Biochemist: A tyrosine on one of the target's helices lies against the CDR2 loop of our binder, a nanobody. The target is an archaeal SCP2 domain-containing protein.

Target sequence: MIMEDEAERLLMVAVEKFHARVEEDKKLKEAVEGMNKEIRIQFRDDGSWGLTLSCGRLSPPRRAEDEGDITVITDTETLKGILDEELNPIVAYVRGRIKVRGKVEDLLALKALLK

Starting nanobody: DVQLVESGGGLVQAGGSLRVSCAASGRTSYILAMGWFRQAPGKEREFVAAIDWIIDSTYYADSVKGRFTISRDSAKNTVYLQMNSLKPEDTAVYYCAADTLGSLPDLMEGKDVDYWGQGTQVTVSS

Co-folded model of the target and the binder:
């Protein structure tokens, strides 16, 4: 199946990387298994997407217009650079290329994914 | 929803020290960064210092580096600005700021800041 939306393709890659990362790190797995959160990814150069985090797993991406529990605001170039390991996600945050909203404890739990 | 209250301002001689505090109350679990700005008479409000909860980092304006230290208490409801080696040009109203959208450059520019305190006066005599 050919994906016509670069944002959707990038989010599918991110979901796969999340599942692989959680599987190889028991502390991270324990940290996310208890979370039940609606995640929103808002792309400045596309639109808004939703992911459901439940039972240590992320759903496939879908279009979503509500705020959810956790919001990440970025663009497709930034996400691609992070997934290709060409851009450090902490550097992207410091430079304002990624903005986040949510409860601090939830954001810190998810930050552990960004080693 | 979030209230910020500054305290600790006052009059101090040049070369002296002063500590100002900002207590946050209300819905504080969404605060991702807090900072200090100052405004001298006839000037625009300028960034002084910030502390970010996500990457656990502190930031300072060049004019205050090495003299001022921002910190927070263990409950994360209060931030402090320790001001040492004060100069007359540090005289200003000092404002506390808090942000629930984690965007450090925007906070440092005072852009889209969610909450401001009323300010506390710091006066440094020569």
């Amino acid at each position: 199946m050919i994906m016509e939306d670069e944002a959707e393709r990038l989010l599918m890659v991110a979901v796969e990387k999340f599942h692989a990362r959680v599987e190889e790190d028991k502390k991270l797995k324990e940290a996310v298994e208890g979370m039940n959160k609606e995640i929103r990814i808002q792309f400045r150069d596309d639109g808004s997407w939703g992911l459901t985090l439940s039972c240590g797993r992320l759903s496939p991406p879908r279009r979503a217009e509500d705020e959810g529990d956790i919001t990440v605001i970025t663009d497709t170039e930034t996400l691609k650079g992070i997934l290709d390991e060409e851009l450090n996600p902490i550097v992207a945050y410091v430079r304002g290329r990624i903005k986040v909203r949510g409860k601090v404890e939830d954001l810190l739990a998810l930050k552990a994914l960004l080693k | 929803d979030v209230q910020l209250v500054e305290s600790g301002g006052g009059l101090v001689q040049a070369g002296g020290s002063l500590r100002v505090s900002c207590a946050a109350s209300g819905r504080t679990s969404y605060i991702l960064a807090m900072g200090w700005f100052r405004q001298a008479p006839g000037k625009e409000r300028e960034f002084v210092a910030a502390i970010d909860w996500i990457i656990d980092s502190t930031y300072y304006a060049d004019s205050v580096k090495g003299r001022f230290t921002i910190s927070r208490d263990s409950a994360k409801n209060t931030v402090y600005l320790q001001m040492n080696s004060l100069k007359p040009e540090d005289t200003a109203v000092y404002y506390c700021a808090a942000d629930t959208l984690g965007s450090l450059p925007d906070l440092m520019e005072g852009k889209d800041v969610d909450y401001w305190g009323q300010g506390t006066q710091v006066t440094v005599s020569s």

How do they meet?

Structural biologist: That tyrosine is Y93, numbering each chain sequentially rather than by an antibody scheme. The binder's CDR1 lies by target residues G102, K103 and V104, and its CDR3 runs along the target strand bearing K99, V100 and R101. Every structure and binding verdict here is computed, not measured. Each swap is made in the binder and compared with the template, the best design so far.

Biochemist: T100 in CDR3 only grazes the target's V100 and R101. Does T100D improve binding, or is it a liability?

Structural biologist: Neither; it's predicted to be neutral. The aspartate forms a salt bridge with R101, but the attraction may only repay the cost of stripping water from both charges. The template stays.

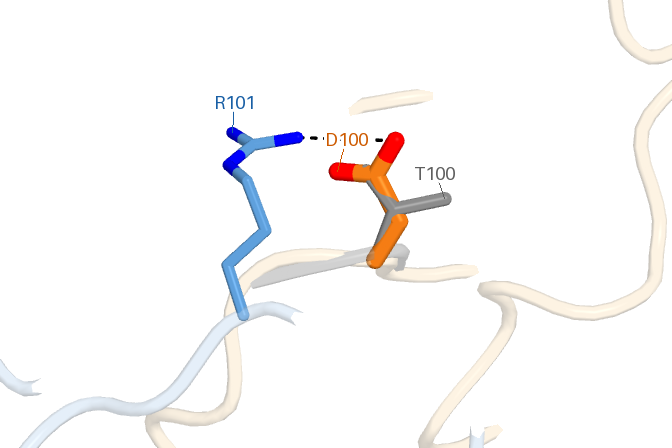
T100D beside target R101, with the old side chain in gray, the new one in orange and target residues in blue. In every panel, a dashed line is a polar contact in that particular model; the description keeps to bonds found in a majority of the models.

Biochemist: D52 in CDR2 rests against the target's Y93 and hydrogen-bonds to it. Does D52F sacrifice binding strength?

Structural biologist: No, predicted strength is preserved, though the swap isn't kept. The phenylalanine hardly reaches Y93, and the backbone hydrogen bond from binder G102 to target V100 disappears. New hydrophobic contacts, from binder I54 to target L108 and binder L104 to target V94, may compensate.

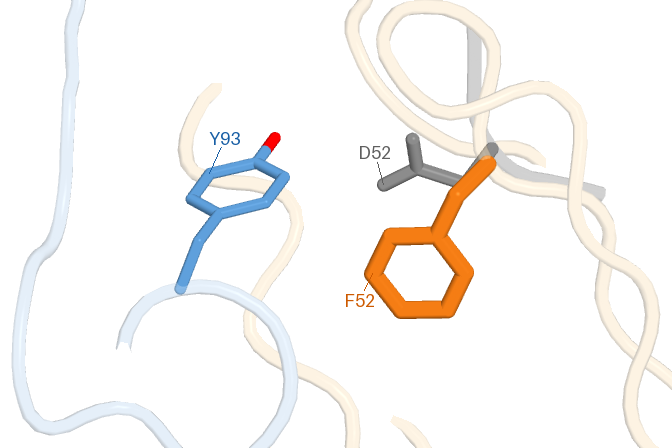
D52F beside target Y93.

Biochemist: I54 nestles against the target's Y93 and L107, with a backbone hydrogen bond to K111. What would you expect I54T to do to binding, if anything?

Structural biologist: Probably weaken it. Threonine keeps the K111 bond and adds a hydrogen bond to Y93, but no longer fits snugly against Y93 or L107. I infer that nonpolar surface is worth more here than an extra polar bond.

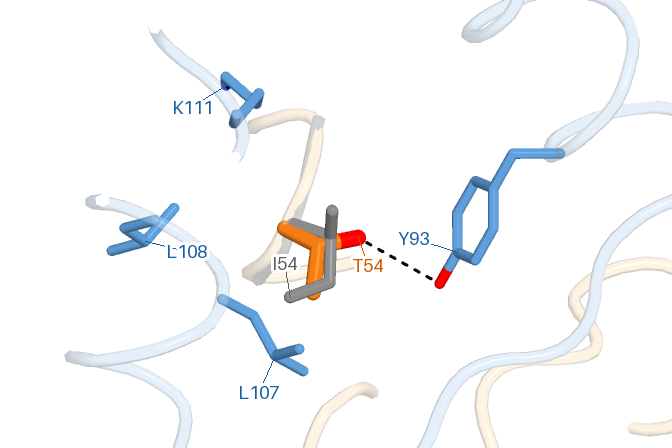
I54T among target Y93, L107, L108 and K111.

Biochemist: Next door, W53 leans on the target's V104. Rate W53F as a modification.

Structural biologist: Beneficial, most likely, and this variant becomes the template. The phenylalanine only brushes V104 and L108, so added contact doesn't explain the gain. Perhaps the smaller ring is easier to accommodate beside that helix.

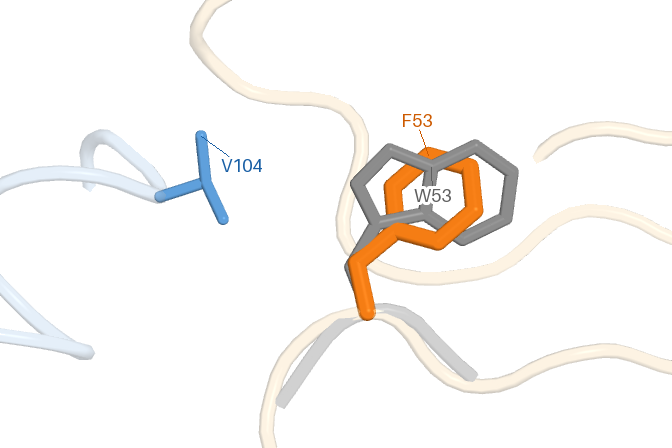
W53F beside target V104.

Biochemist: I55 sits against the target's I90 and Y93. If I55T were made, would you call the result a stronger or weaker binder?

Structural biologist: Weaker, by prediction. Threonine still meets Y93 but loses I90. Both residues branch close to the backbone, but threonine is shorter and more polar, so it probably covers this hydrophobic patch less well.

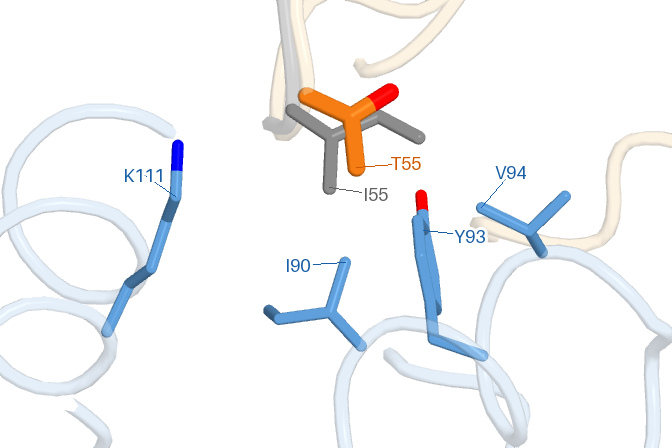
I55T among target I90, Y93, V94 and K111.

Biochemist: D106 in CDR3 makes a salt bridge with the target's K99. Is binding lower or higher after D106E?

Structural biologist: Neither; it's essentially the same in the model, so D106 stays. Glutamate makes the same bridge, and the flexible lysine can presumably adjust to either length of acid.

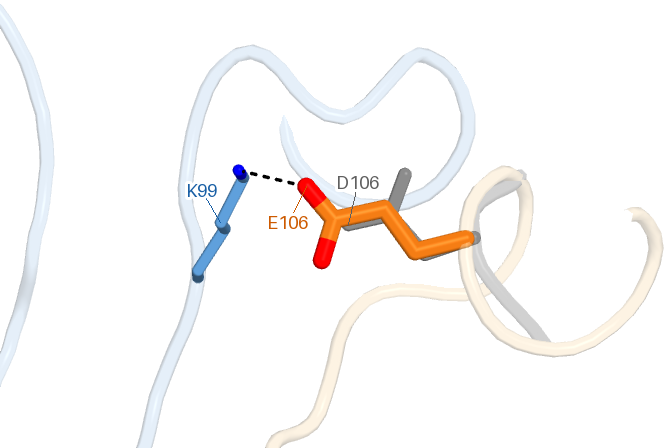
D106E beside target K99.

Biochemist: Back to I55, with its contacts to the target's I90 and Y93. Does I55Q help binding, or is it a liability?

Structural biologist: It's a predicted liability. Glutamine holds I90 but loses Y93. Farther off, binder L101 comes away from target K99 and R101, while binder P105 picks up V94. Each polar replacement keeps only part of the patch, which suggests that isoleucine's hydrophobic bulk is needed to span it.

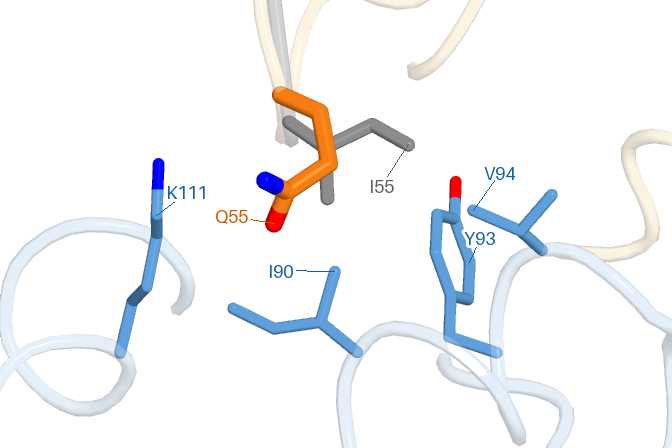
I55Q among target I90, Y93, V94 and K111.

Biochemist: Y30 in CDR1 lies over the target's G102 and K103. Does Y30Q give up any binding strength?

Structural biologist: No, strength is expected to hold. Glutamine covers the same stretch of target loop, so the aromatic ring seems dispensable. With nothing gained, the template is unchanged.

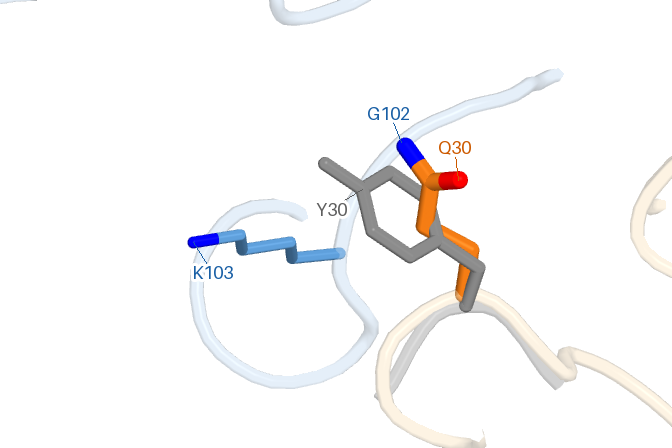
Y30Q beside target G102 and K103.

Biochemist: The binder's D99, in CDR3, has no consistent contact with the target. What effect, if any, would you expect from D99T?

Structural biologist: Probably stronger binding, and the template now carries W53F+D99T. Threonine has no lasting contact either, and binder I54 even loses touch with target L107, so the contacts don't account for the gain. Removing the charge might help CDR3 settle into its bound shape, but that is conjecture.

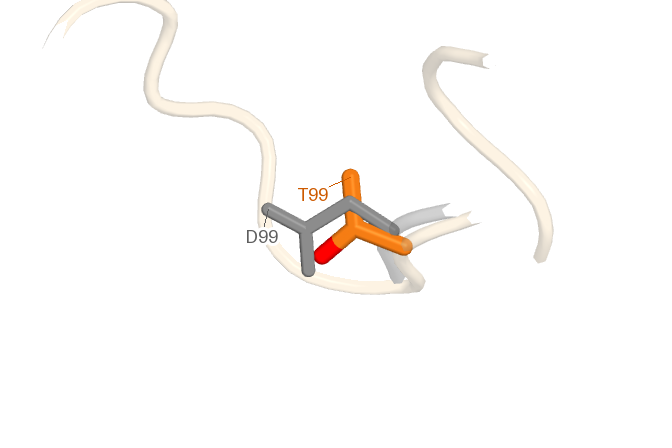
D99T, with no target residue close enough to be drawn.

Biochemist: The binder's S103 rests against the target's K99. How do you rate S103D?

Structural biologist: Neutral, most likely, so serine stays. Aspartate keeps the contact and adds a salt bridge to K99, while binder L104 gains target Y93 and V94. However, binder L101 loses K99, and that lysine already has an acidic partner in D106, so another may add little.

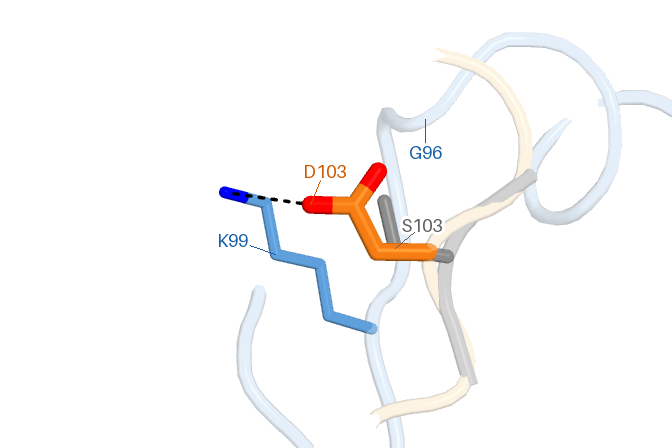
S103D beside target G96 and K99.

Biochemist: L101 lies across the target's K99 and R101. Would L101Y make a stronger or weaker binder?

Structural biologist: A weaker one, the model says. Tyrosine keeps the target's R101 but trades K99 for I73. Binder L32 loses target V104, and the template's hydrogen bond from binder T100 to R101 goes too. These losses seem to outweigh the gains, which include a salt bridge from binder D112 to K99.

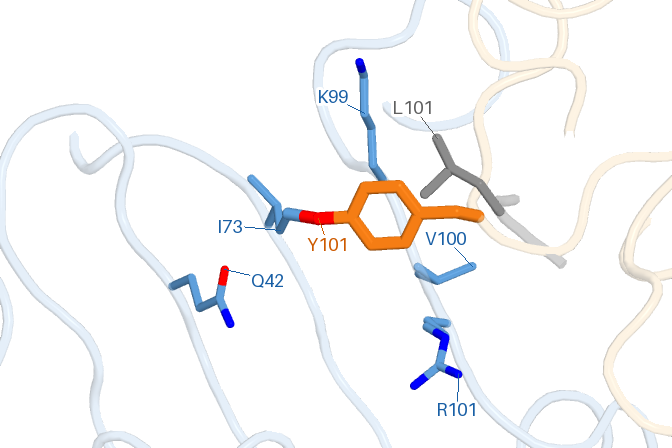
L101Y among target Q42, I73, K99, V100 and R101.

Biochemist: Return to Y30, over the target's G102 and K103. Is binding lower or higher after Y30L?

Structural biologist: Neither; it's computed to be about level, and we keep the template. Leucine touches the same residues as tyrosine and glutamine do, so this contact appears indifferent to polarity.

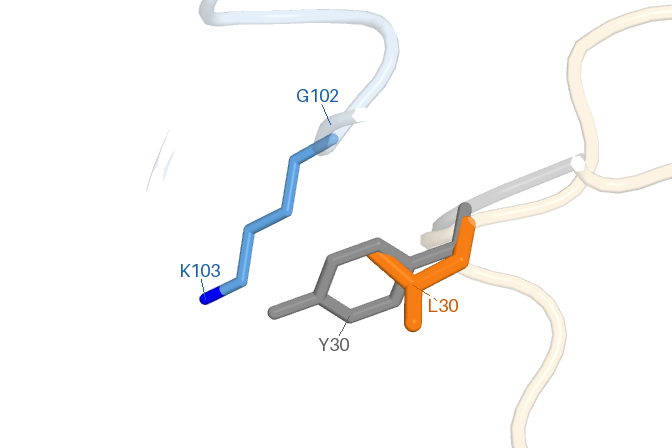
Y30L beside target G102 and K103.

Biochemist: Take S103 again, against the target's K99. Is S103K an improvement or a liability?

Structural biologist: A liability, in the prediction. The lysine reaches the target's G96 as well as K99, but brings its positive charge close to that of K99. Repulsion is a plausible cause, and the longer side chain may also crowd the loop.

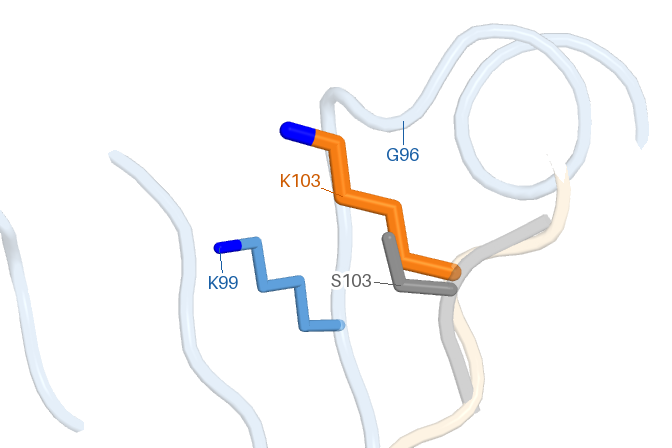
S103K beside target G96 and K99.

Biochemist: Does L101W sacrifice strength, given that the leucine contacts the target's K99 and R101?

Structural biologist: No, modelled strength is preserved. Tryptophan retains both and spreads onto the target's T71, I73 and V100, while binder D112 gains a salt bridge to K99. Unlike tyrosine it keeps leucine's footing, which may be why it is tolerated. The wider footprint brings no clear advantage, so leucine stays.

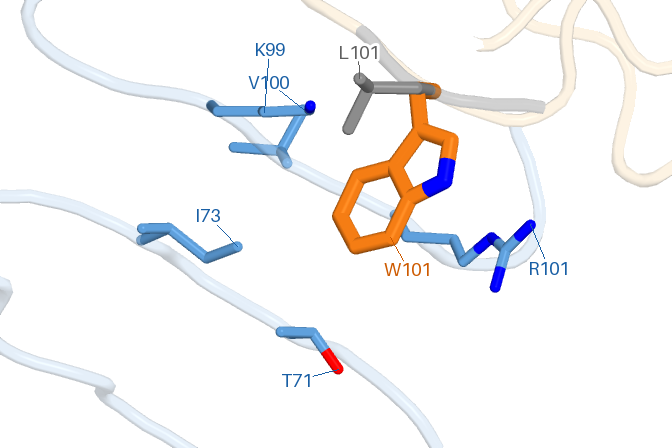
L101W among target T71, I73, K99, V100 and R101.

Biochemist: Those target neighbors of L101, K99 and R101, are both basic. What would you expect L101D to do?

Structural biologist: Probably weaken binding. Aspartate touches both and forms a salt bridge with K99, but binder T100 loses its hydrogen bond to R101, as it does with tyrosine. Lysine and arginine have long hydrocarbon stems, and I suspect this position does better covering those than pairing with their charged tips.

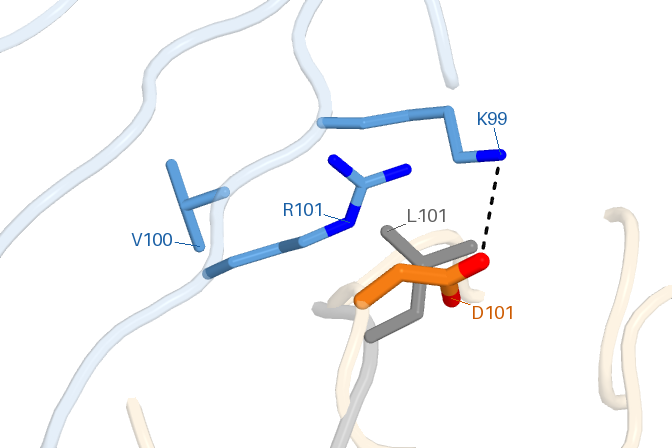
L101D beside target K99, V100 and R101.

Biochemist: The binder's G102 makes a backbone-to-backbone hydrogen bond with the target's V100. Rate G102D.

Structural biologist: Harmful, most likely. The backbone bond survives, and the aspartate both touches and hydrogen-bonds to the target's Y93, so the contacts alone don't explain the drop. The loop may need glycine's backbone freedom, or the new charge may be costly to bury.

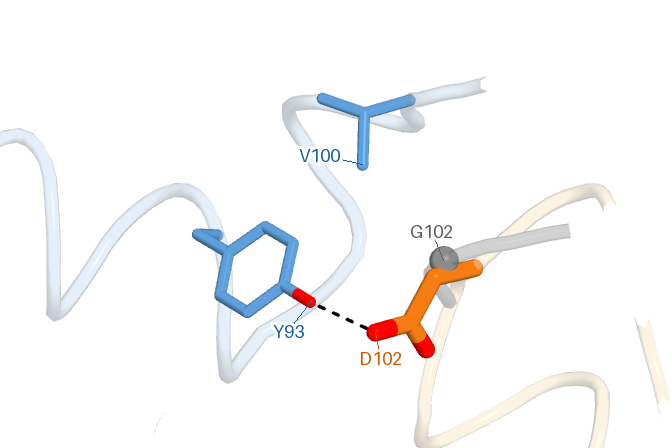
G102D beside target Y93 and V100.

Biochemist: With Y30K in place of the tyrosine over the target's G102 and K103, is the binder stronger or weaker?

Structural biologist: Neither; it's predicted to be comparable, and the template stands. Lysine makes the same contacts despite sharing the charge of K103. Its stem probably does the touching while its tip stays in water.

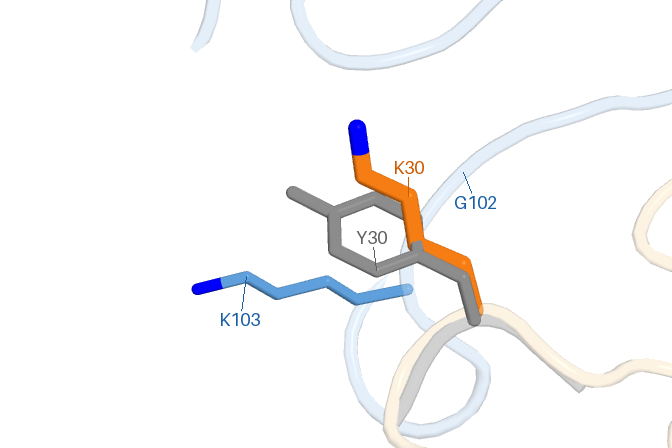
Y30K beside target G102 and K103.

Biochemist: And is binding lower or higher after S103W, where the serine meets the target's K99?

Structural biologist: Lower, as modelled. Tryptophan contacts the target's G96 and K99, just as lysine does, but carries no charge. Since both large residues fare worse while aspartate is tolerated, limited room is the simplest shared explanation.

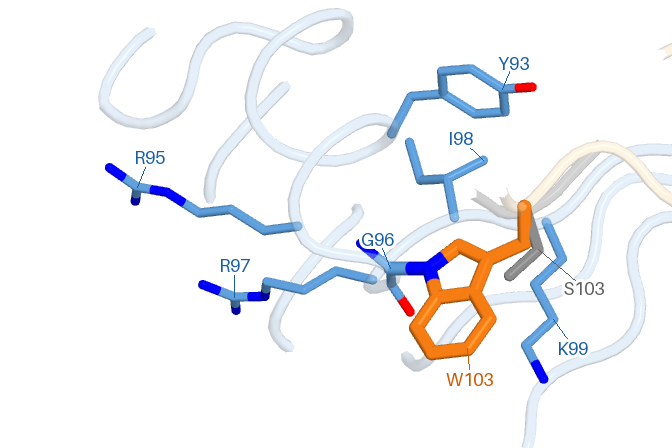
S103W among target Y93, R95, G96, R97, I98 and K99.

Biochemist: Which design comes out best overall?

Structural biologist: The one carrying W53F+D99T. It is predicted to bind far better than the starting nanobody, and its interface is modelled with confidence.

Final nanobody: DVQLVESGGGLVQAGGSLRVSCAASGRTSYILAMGWFRQAPGKEREFVAAIDFIIDSTYYADSVKGRFTISRDSAKNTVYLQMNSLKPEDTAVYYCAATTLGSLPDLMEGKDVDYWGQGTQVTVSS

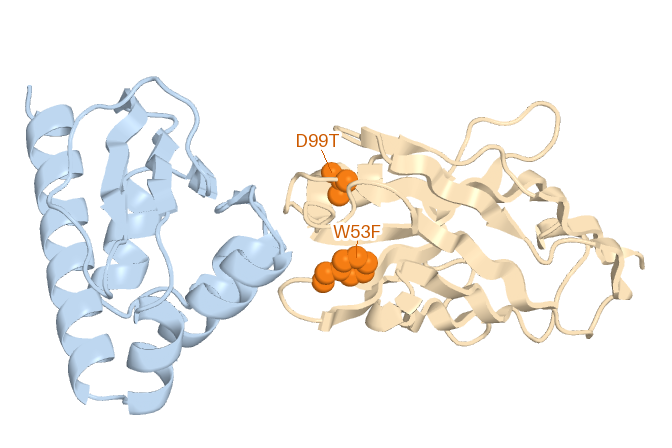
The whole final complex, with the target in pale blue, the binder in pale orange and the side chains that differ from the start as orange spheres.

Biochemist: So what does this target want from a binder?

Structural biologist: The predictions favor hydrophobic side chains at binder positions 54 and 55, with both isoleucines against the target's Y93 and I55 also reaching I90. Along the target's K99 to R101 strand, they favor leucine or tryptophan at binder position 101, glycine at 102 and something small at 103. Either acid at 106 can pair with K99. Binder S29 and L32 also hold the target's V104 region, though neither is varied here. Position 30 accepts quite different side chains, and 52 tolerates phenylalanine.

The predicted gains come from phenylalanine at 53 and threonine at 99, which make little or no direct contact, so such positions deserve attention. The models argue against polar swaps at 54 and 55, tyrosine or aspartate at 101, aspartate at 102 and bulk at 103. Although the target strand is basic, no variant that adds a salt bridge to it improves predicted binding.